Shaping a minibinder against the ribonuclease VapC

The target was the bacterial ribonuclease VapC: MSGLAFFDTNILVYADDAARPEKQARAIALFAEHLRRGTAVVSLQVLQEYFAAATRKLGLAAEIAQRKVEILARARVVQFDATDIIAAIELHRLKQLSFWDALIVHAARCAGAAVLYTEDLHTGGVAGGVRVVNPFAKGSLLE

The starting binder had 72 residues: MIDIKEFFDFDDFDKFEKALVSFFFNVFPPDSKYYKTFKLFYKRFKKKKKNNPDYTNADLIDKFGDFFAWIL

Predicted starting complex, target first:
Amino acid sequence: MSGLAFFDTNILVYADDAARPEKQARAIALFAEHLRRGTAVVSLQVLQEYFAAATRKLGLAAEIAQRKVEILARARVVQFDATDIIAAIELHRLKQLSFWDALIVHAARCAGAAVLYTEDLHTGGVAGGVRVVNPFAKGSLLE
Amino acid sequence: MIDIKEFFDFDDFDKFEKALVSFFFNVFPPDSKYYKTFKLFYKRFKKKKKNNPDYTNADLIDKFGDFFAWIL
Repeated sequence: MSGLAFFDTNILVYADDAARPEKQARAIALFAEHLRRGTAVVSLQVLQEYFAAATRKLGLAAEIAQRKVEILARARVVQFDATDIIAAIELHRLKQLSFWDALIVHAARCAGAAVLYTEDLHTGGVAGGVRVVNPFAKGSLLE
Repeated sequence: MIDIKEFFDFDDFDKFEKALVSFFFNVFPPDSKYYKTFKLFYKRFKKKKKNNPDYTNADLIDKFGDFFAWIL
């Protein structure tokens, strides 16, 4: 599916981080655009990690963070079963990704995402057939 | 019903944009928590608009509405 974009947790946490206004503004704009177009993708793991980070690291009240998870859940949500874990292990072994990065890349692949937005992987690379983009890198071509 | 065109030039995107942006900076004044974030959000919108002249007043309202909905 052309235009699908998977959002890693760190991008979504920046959307609440007023201490980093440039990244905050970019993250809000990027996610909101994809959500409006029906092209935003996350996983259950991303929703879980977002709630934990928003409440524990950013100090959002649980009620506020819950409303934001409800917004995030309007994206396409990838769910894993055991075969997905095994596939992520294989990707980890074959592509020299960390296991946790392999889980993210596999979720993006399962969704058919063309792009994985994350700060934690090298921008411009291709991981498992998915183009990895750091939306905060200077001169991002996607924006 | 109020005819917004009496108070704003809805057919002139730049005049409408200035009025809407001014309204949002009243919501986020310079000493507010989200002033810098909104300023930078607007800066990115202007850059993207320059590269895509087909933006309409509806697109502007939608983009700024998305920002407002997330922040609040």

The site was a mostly helical surface of VapC, running from Leu12 to Arg36 and taking in Tyr50, Arg67, Lys68, Ile71, Leu72 and Glu143. Every structure and binding effect described here was computed, so each is a plausible guess rather than a measurement. Each round made swaps in the incumbent, the best binder so far, and was judged against it.

The first round made L40N in the binder's second helix. The starting design could not be placed reliably on VapC, so Leu40 had no known partners. The prediction was that recognition would deteriorate. The variant could not be placed either, leaving no contacts to explain why.

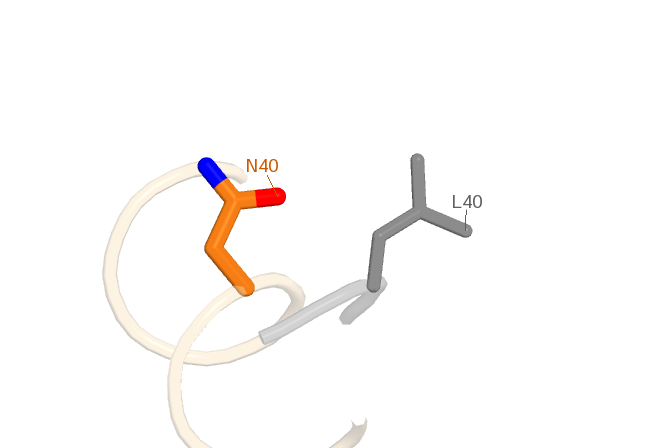
L40N, with no target residue near enough to draw; close-ups show old side chains in gray, new ones in orange and target residues in blue. These views use one predicted model apiece and draw its polar contacts as dashes; the description keeps to bonds found in a majority of the models.

Next came W70Q in the third helix, where Trp70 likewise had no known partners. Introduced into the binder, it compromised the predicted affinity. The position on VapC stayed uncertain, so the cost of losing the ring had no structural explanation.

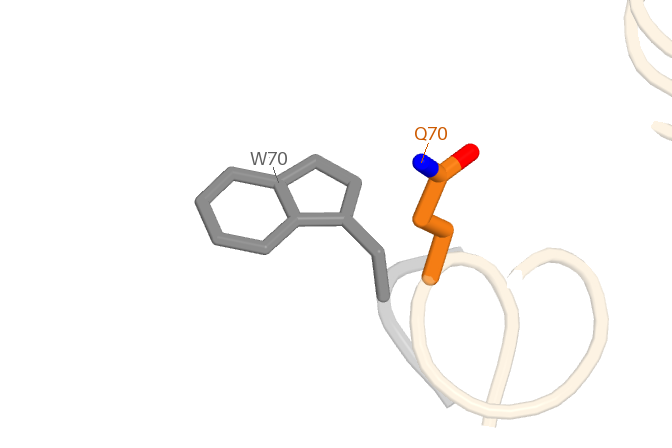
W70Q, with no target residue near enough to draw.

T37F+R44Q+D62W+D66Y changed the second and third helices, again at positions without established contacts. This variant was predicted to bind less tightly than the incumbent. No dependable complex emerged, and no single swap could be blamed.

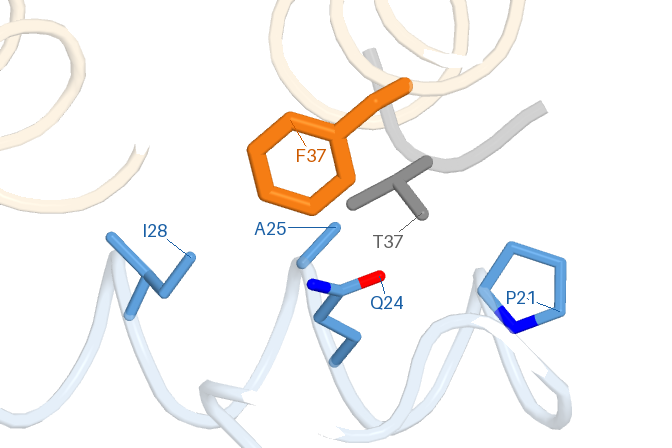
T37F with target Pro21, Gln24, Ala25 and Ile28.

D66F replaced the third helix's Asp66, which had no assigned partner. Predicted binding improved greatly, and the variant became the incumbent. The binder now settled into a definite position, with Phe66 against target Ile28, Phe31, Ala32, Leu35 and Ile71. This nonpolar patch probably welcomed a ring, whereas burying a carboxylate there would be costly.

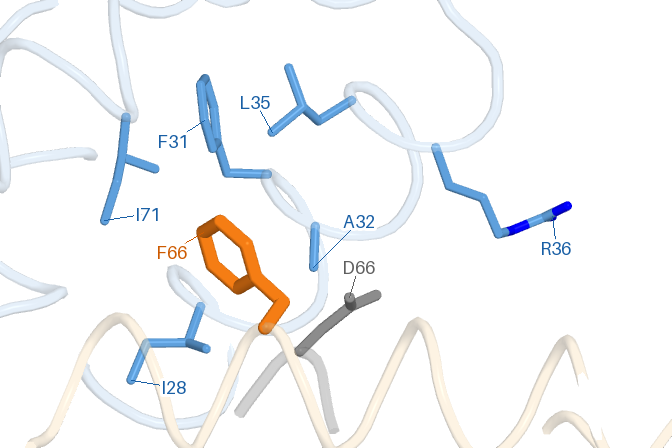
D66F with target Ile28, Phe31, Ala32, Leu35, Arg36 and Ile71.

F67Y altered the neighboring Phe67, which rested on target Ile28. With this swap, engagement was expected to be severely impaired. The binder lost its defined position, perhaps because the added hydroxyl found no hydrogen-bond partner in nonpolar surroundings.

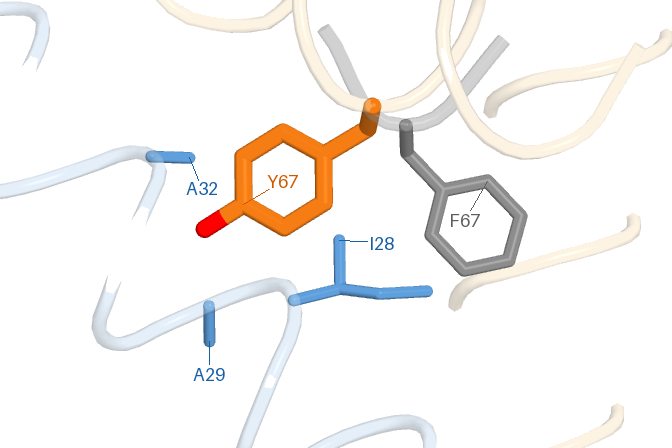
F67Y with target Ile28, Ala29 and Ala32.

The following round made K33F+F41V+K48H+K63Q. Binder Lys33 touched target Ala18, and Phe41 covered target Ile28 and Ala29. Binder Lys48 and Lys63 formed salt bridges with target Glu33, though Lys63 also sat near the like-charged target Arg36. Recognition was predicted to deteriorate sharply. No reliable complex remained; reduced packing and lost salt bridges could both have contributed.

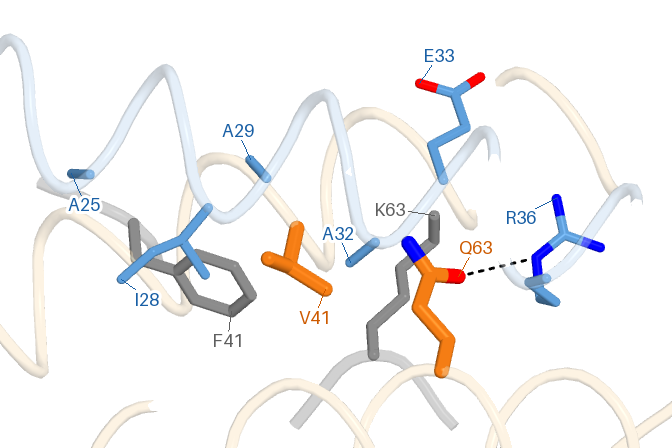
K63Q and F41V with target Ala25, Ile28, Ala29, Ala32, Glu33 and Arg36.

L40A shortened binder Leu40, now lying against target Pro21 and Glu22. This gave a weaker computed affinity. Ala40 kept no steady contact and the binder docked differently, suggesting that leucine's reach had helped hold the second helix in place.

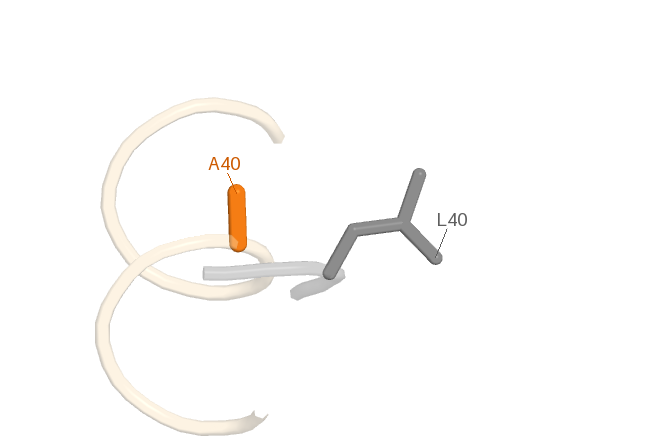
L40A, with no target residue near enough to draw.

In K36E+F41T+D62S+F67L, binder Lys36 had touched target Pro21, Phe41 target Ile28 and Ala29, and Phe67 target Ile28, while Asp62 only grazed target Arg36. The variant was expected to bind far less tightly. Its placement became uncertain. Stripping aromatic cover from target Ile28 was one plausible cause, though the swaps could not be separated.

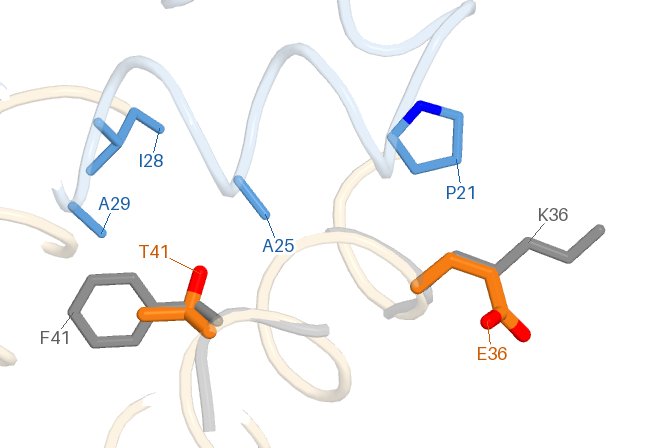
F41T and K36E with target Pro21, Ala25, Ile28 and Ala29.

F66H put a different ring on the nonpolar patch around target Phe31 and Leu35, where binder Phe66 had sat. Modelled binding worsened greatly. The complex was no longer well defined. Histidine is smaller and more polar, so the patch apparently needed hydrophobic surface as well as a flat ring.

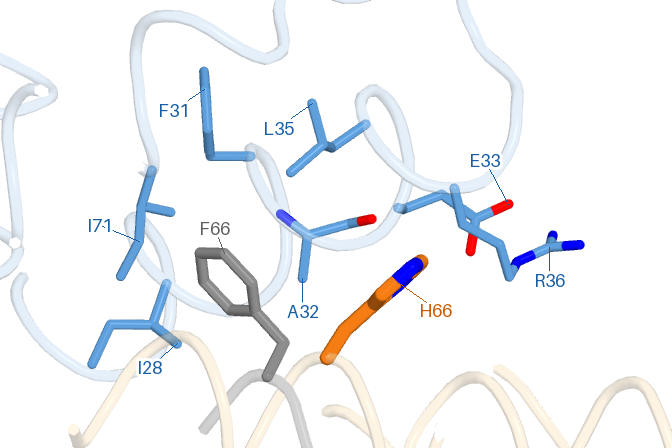
F66H overlaid at target Ile28, Phe31, Ala32, Glu33, Leu35, Arg36 and Ile71.

L40F returned to binder Leu40 and its contacts with target Pro21 and Glu22. Engagement was predicted to be enhanced, and the incumbent now carried D66F+L40F. Phe40 kept the same partners, binder Thr37 gained a contact with target Pro21, and binder Phe41 lost target Ile28. A broad ring probably lay better against the proline than leucine had, consistent with the poorer showing of the smaller alanine and asparagine.

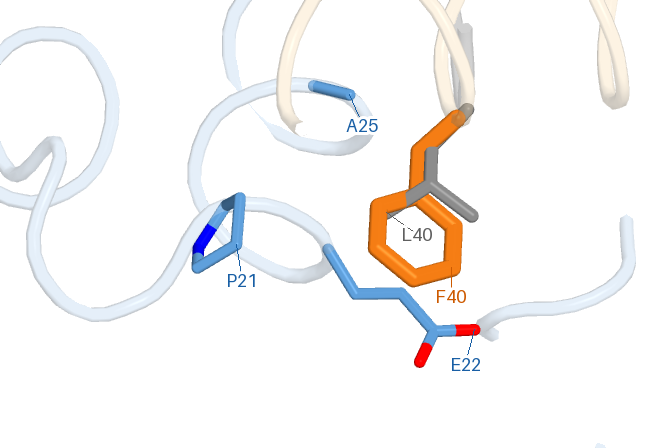
L40F with target Pro21, Glu22 and Ala25.

W70S replaced binder Trp70, which nestled among target Ala15, Asp16, Ile28, Tyr50, Lys68, Ile71 and Leu72. It hydrogen-bonded to Asp16 and the Ala15 backbone, and through its own backbone to Lys68. The model indicated that recognition would deteriorate badly. The binder could no longer be placed. Serine, like glutamine earlier, presumably could not match the indole's combination of bulk and hydrogen bonding.

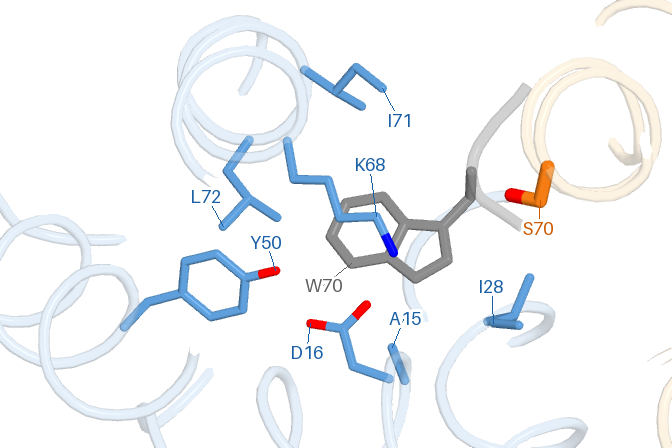
W70S overlaid at target Ala15, Asp16, Ile28, Tyr50, Lys68, Ile71 and Leu72.

Y34S+T37D+F41I+R44H fell along the second helix. Binder Tyr34 touched target Ala18 and Phe41 target Ala29, while Thr37 lay against target Pro21, Gln24 and Ala25 and hydrogen-bonded to Gln24. Binder Arg44 leaned on target Glu143 and the like-charged Arg26, and hydrogen-bonded to the backbones of target Leu141 and Glu143. Together the swaps left predicted affinity heavily compromised. No trustworthy complex formed; a charge in threonine's snug position was one possible cause.

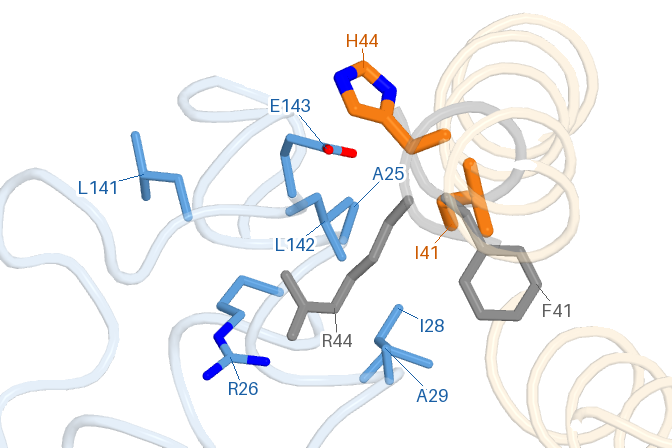
R44H and F41I with target Ala25, Arg26, Ile28, Ala29, Leu141, Leu142 and Glu143.

K33L+F40W+R44N+F66Y changed binder Lys33 beside target Ala18, Phe40 over target Pro21 and Glu22, Arg44 by target Arg26 and Glu143, and Phe66 on the nonpolar patch. This variant was predicted to bind much less tightly. It had no settled position. A hydroxyl at position 66 may have been unwelcome, as histidine's polarity seemed to be, but tyrosine was never tried there alone.

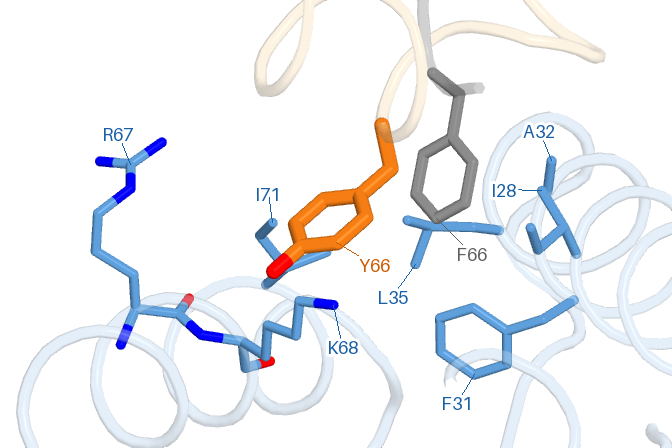
F66Y overlaid at target Ile28, Phe31, Ala32, Leu35, Arg67, Lys68 and Ile71.

K48E reversed the charge of binder Lys48, which had no steady target contact in this incumbent. Predicted binding held about level, and the swap was not kept. Glu48 found no lasting partner either, probably explaining the indifference.

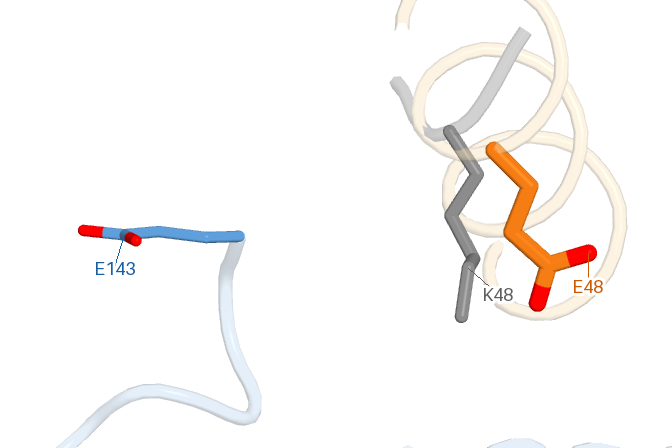
K48E with target Glu143.

In T37V+F40T+D59M+F67Y, binder Thr37 had hydrogen-bonded to target Gln24, Phe40 had covered target Pro21 and Glu22, Asp59 had brushed target Arg36, and Phe67 had met target Ile28. Engagement was expected to be strongly impaired. The complex lost definition. F67Y had done as much alone in an earlier incumbent, so the other swaps could not be judged.

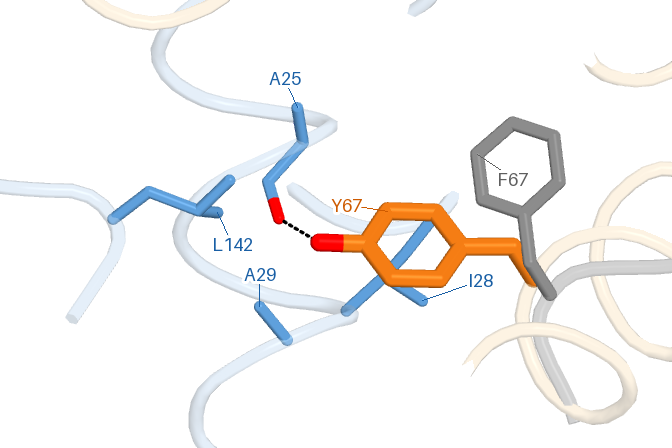
F67Y with target Ala25, Ile28, Ala29 and Leu142.

Y34I+R44I+K63D+I71V came next. Binder Tyr34 touched target Ala18, Arg44 lay against target Arg26 and Glu143, and Lys63 paired with target Glu33 while close to target Arg36. The binder's own Ile71 rested on target Ile28. Recognition was predicted to improve, and all four swaps joined the incumbent.

Binder Ile44 now packed against target Ala25, Arg26 and Ala29, and Asp63 formed a salt bridge with target Arg36. Binder Ile34 had no steady contact, and Val71 only skimmed target Gln24 and Ile28. Elsewhere, binder Phe41 regained target Ile28, and Lys48 paired with target Glu33, albeit near Arg36. Relieving repulsion at positions 44 and 63 plausibly helped, though no swap was isolated.

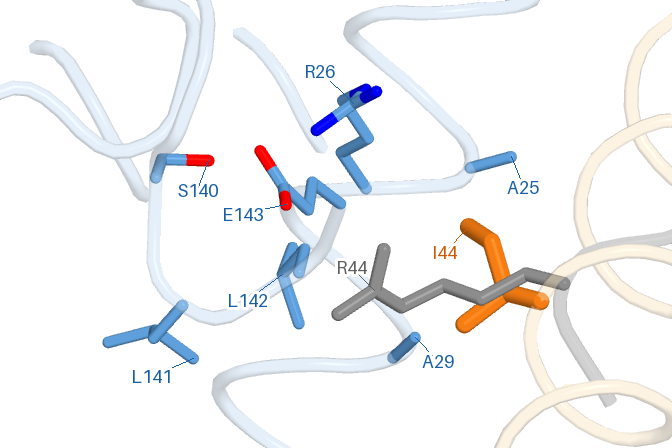
R44I with target Ala25, Arg26, Ala29 and Ser140 through Glu143.

D12G changed the first helix, where binder Asp12 had no lasting target contact. Computed affinity was roughly conserved, and the incumbent stayed. Gly12 also made no steady contact, as expected for a position outside the interface.

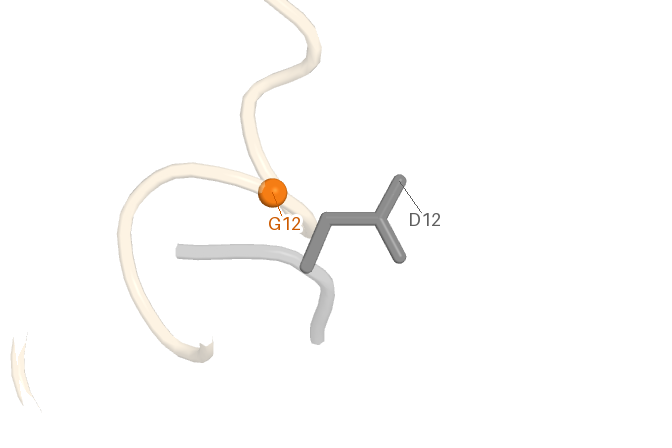
D12G, with no target residue near enough to draw.

T37I+F41E+Y55F+D59N altered binder Thr37 on target Pro21, Gln24 and Ala25, and Phe41 on target Ile28 and Ala29. It also changed the binder's loop residue Tyr55, which grazed target Arg36, and Asp59, now salt-bridged to that arginine. The variant was predicted to bind far less tightly. Ile37 lost the Gln24 hydrogen bond and the Ala25 contact, Glu41 kept only Ala29, and Asn59 touched Arg36 without a salt bridge; Phe55 still grazed it. These losses, and a charge placed beside nonpolar surface, probably added up.

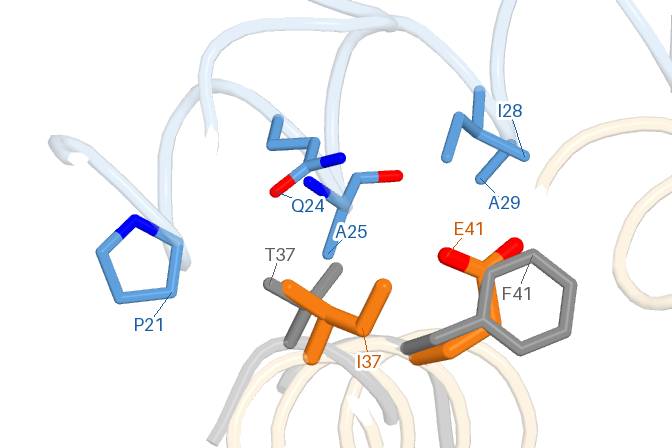
T37I and F41E with target Pro21, Gln24, Ala25, Ile28 and Ala29.

The best design, predicted to bind far better than the start and with a confidently modelled interface, carried Y34I+L40F+R44I+K63D+D66F+I71V: MIDIKEFFDFDDFDKFEKALVSFFFNVFPPDSKIYKTFKFFYKIFKKKKKNNPDYTNADLIDDFGFFFAWVL

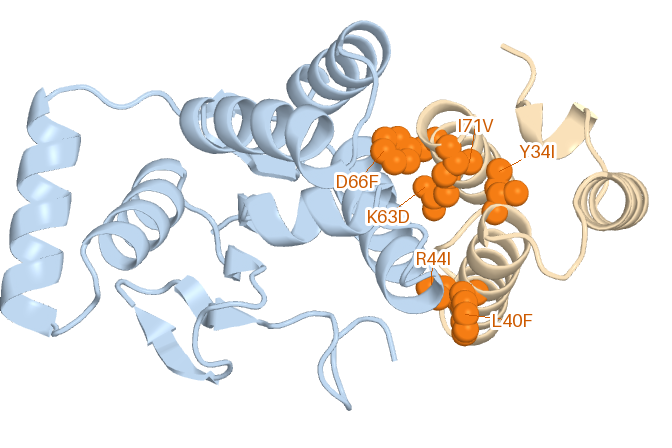
The final complex, with the target pale blue, the binder pale orange and side chains differing from the start as orange spheres.

The predictions favored an aromatic core on the binder's third helix: Phe66 on the patch around target Phe31 and Leu35, Phe67 on target Ile28, and Trp70 between target Asp16, Tyr50 and Leu72. On the second helix, they favored Phe40 over target Pro21. Support from combined swaps was less direct, but pointed to binder Thr37 hydrogen-bonding to target Gln24, nonpolar Phe41 and Ile44 around target Ala29, and acidic Asp59 and Asp63 facing target Arg36.

The changes to avoid, by these predictions, were polar groups at binder positions 66 and 67, small side chains at 40, loss of the tryptophan at 70 and, more tentatively, positive charges beside target Arg26 and Arg36.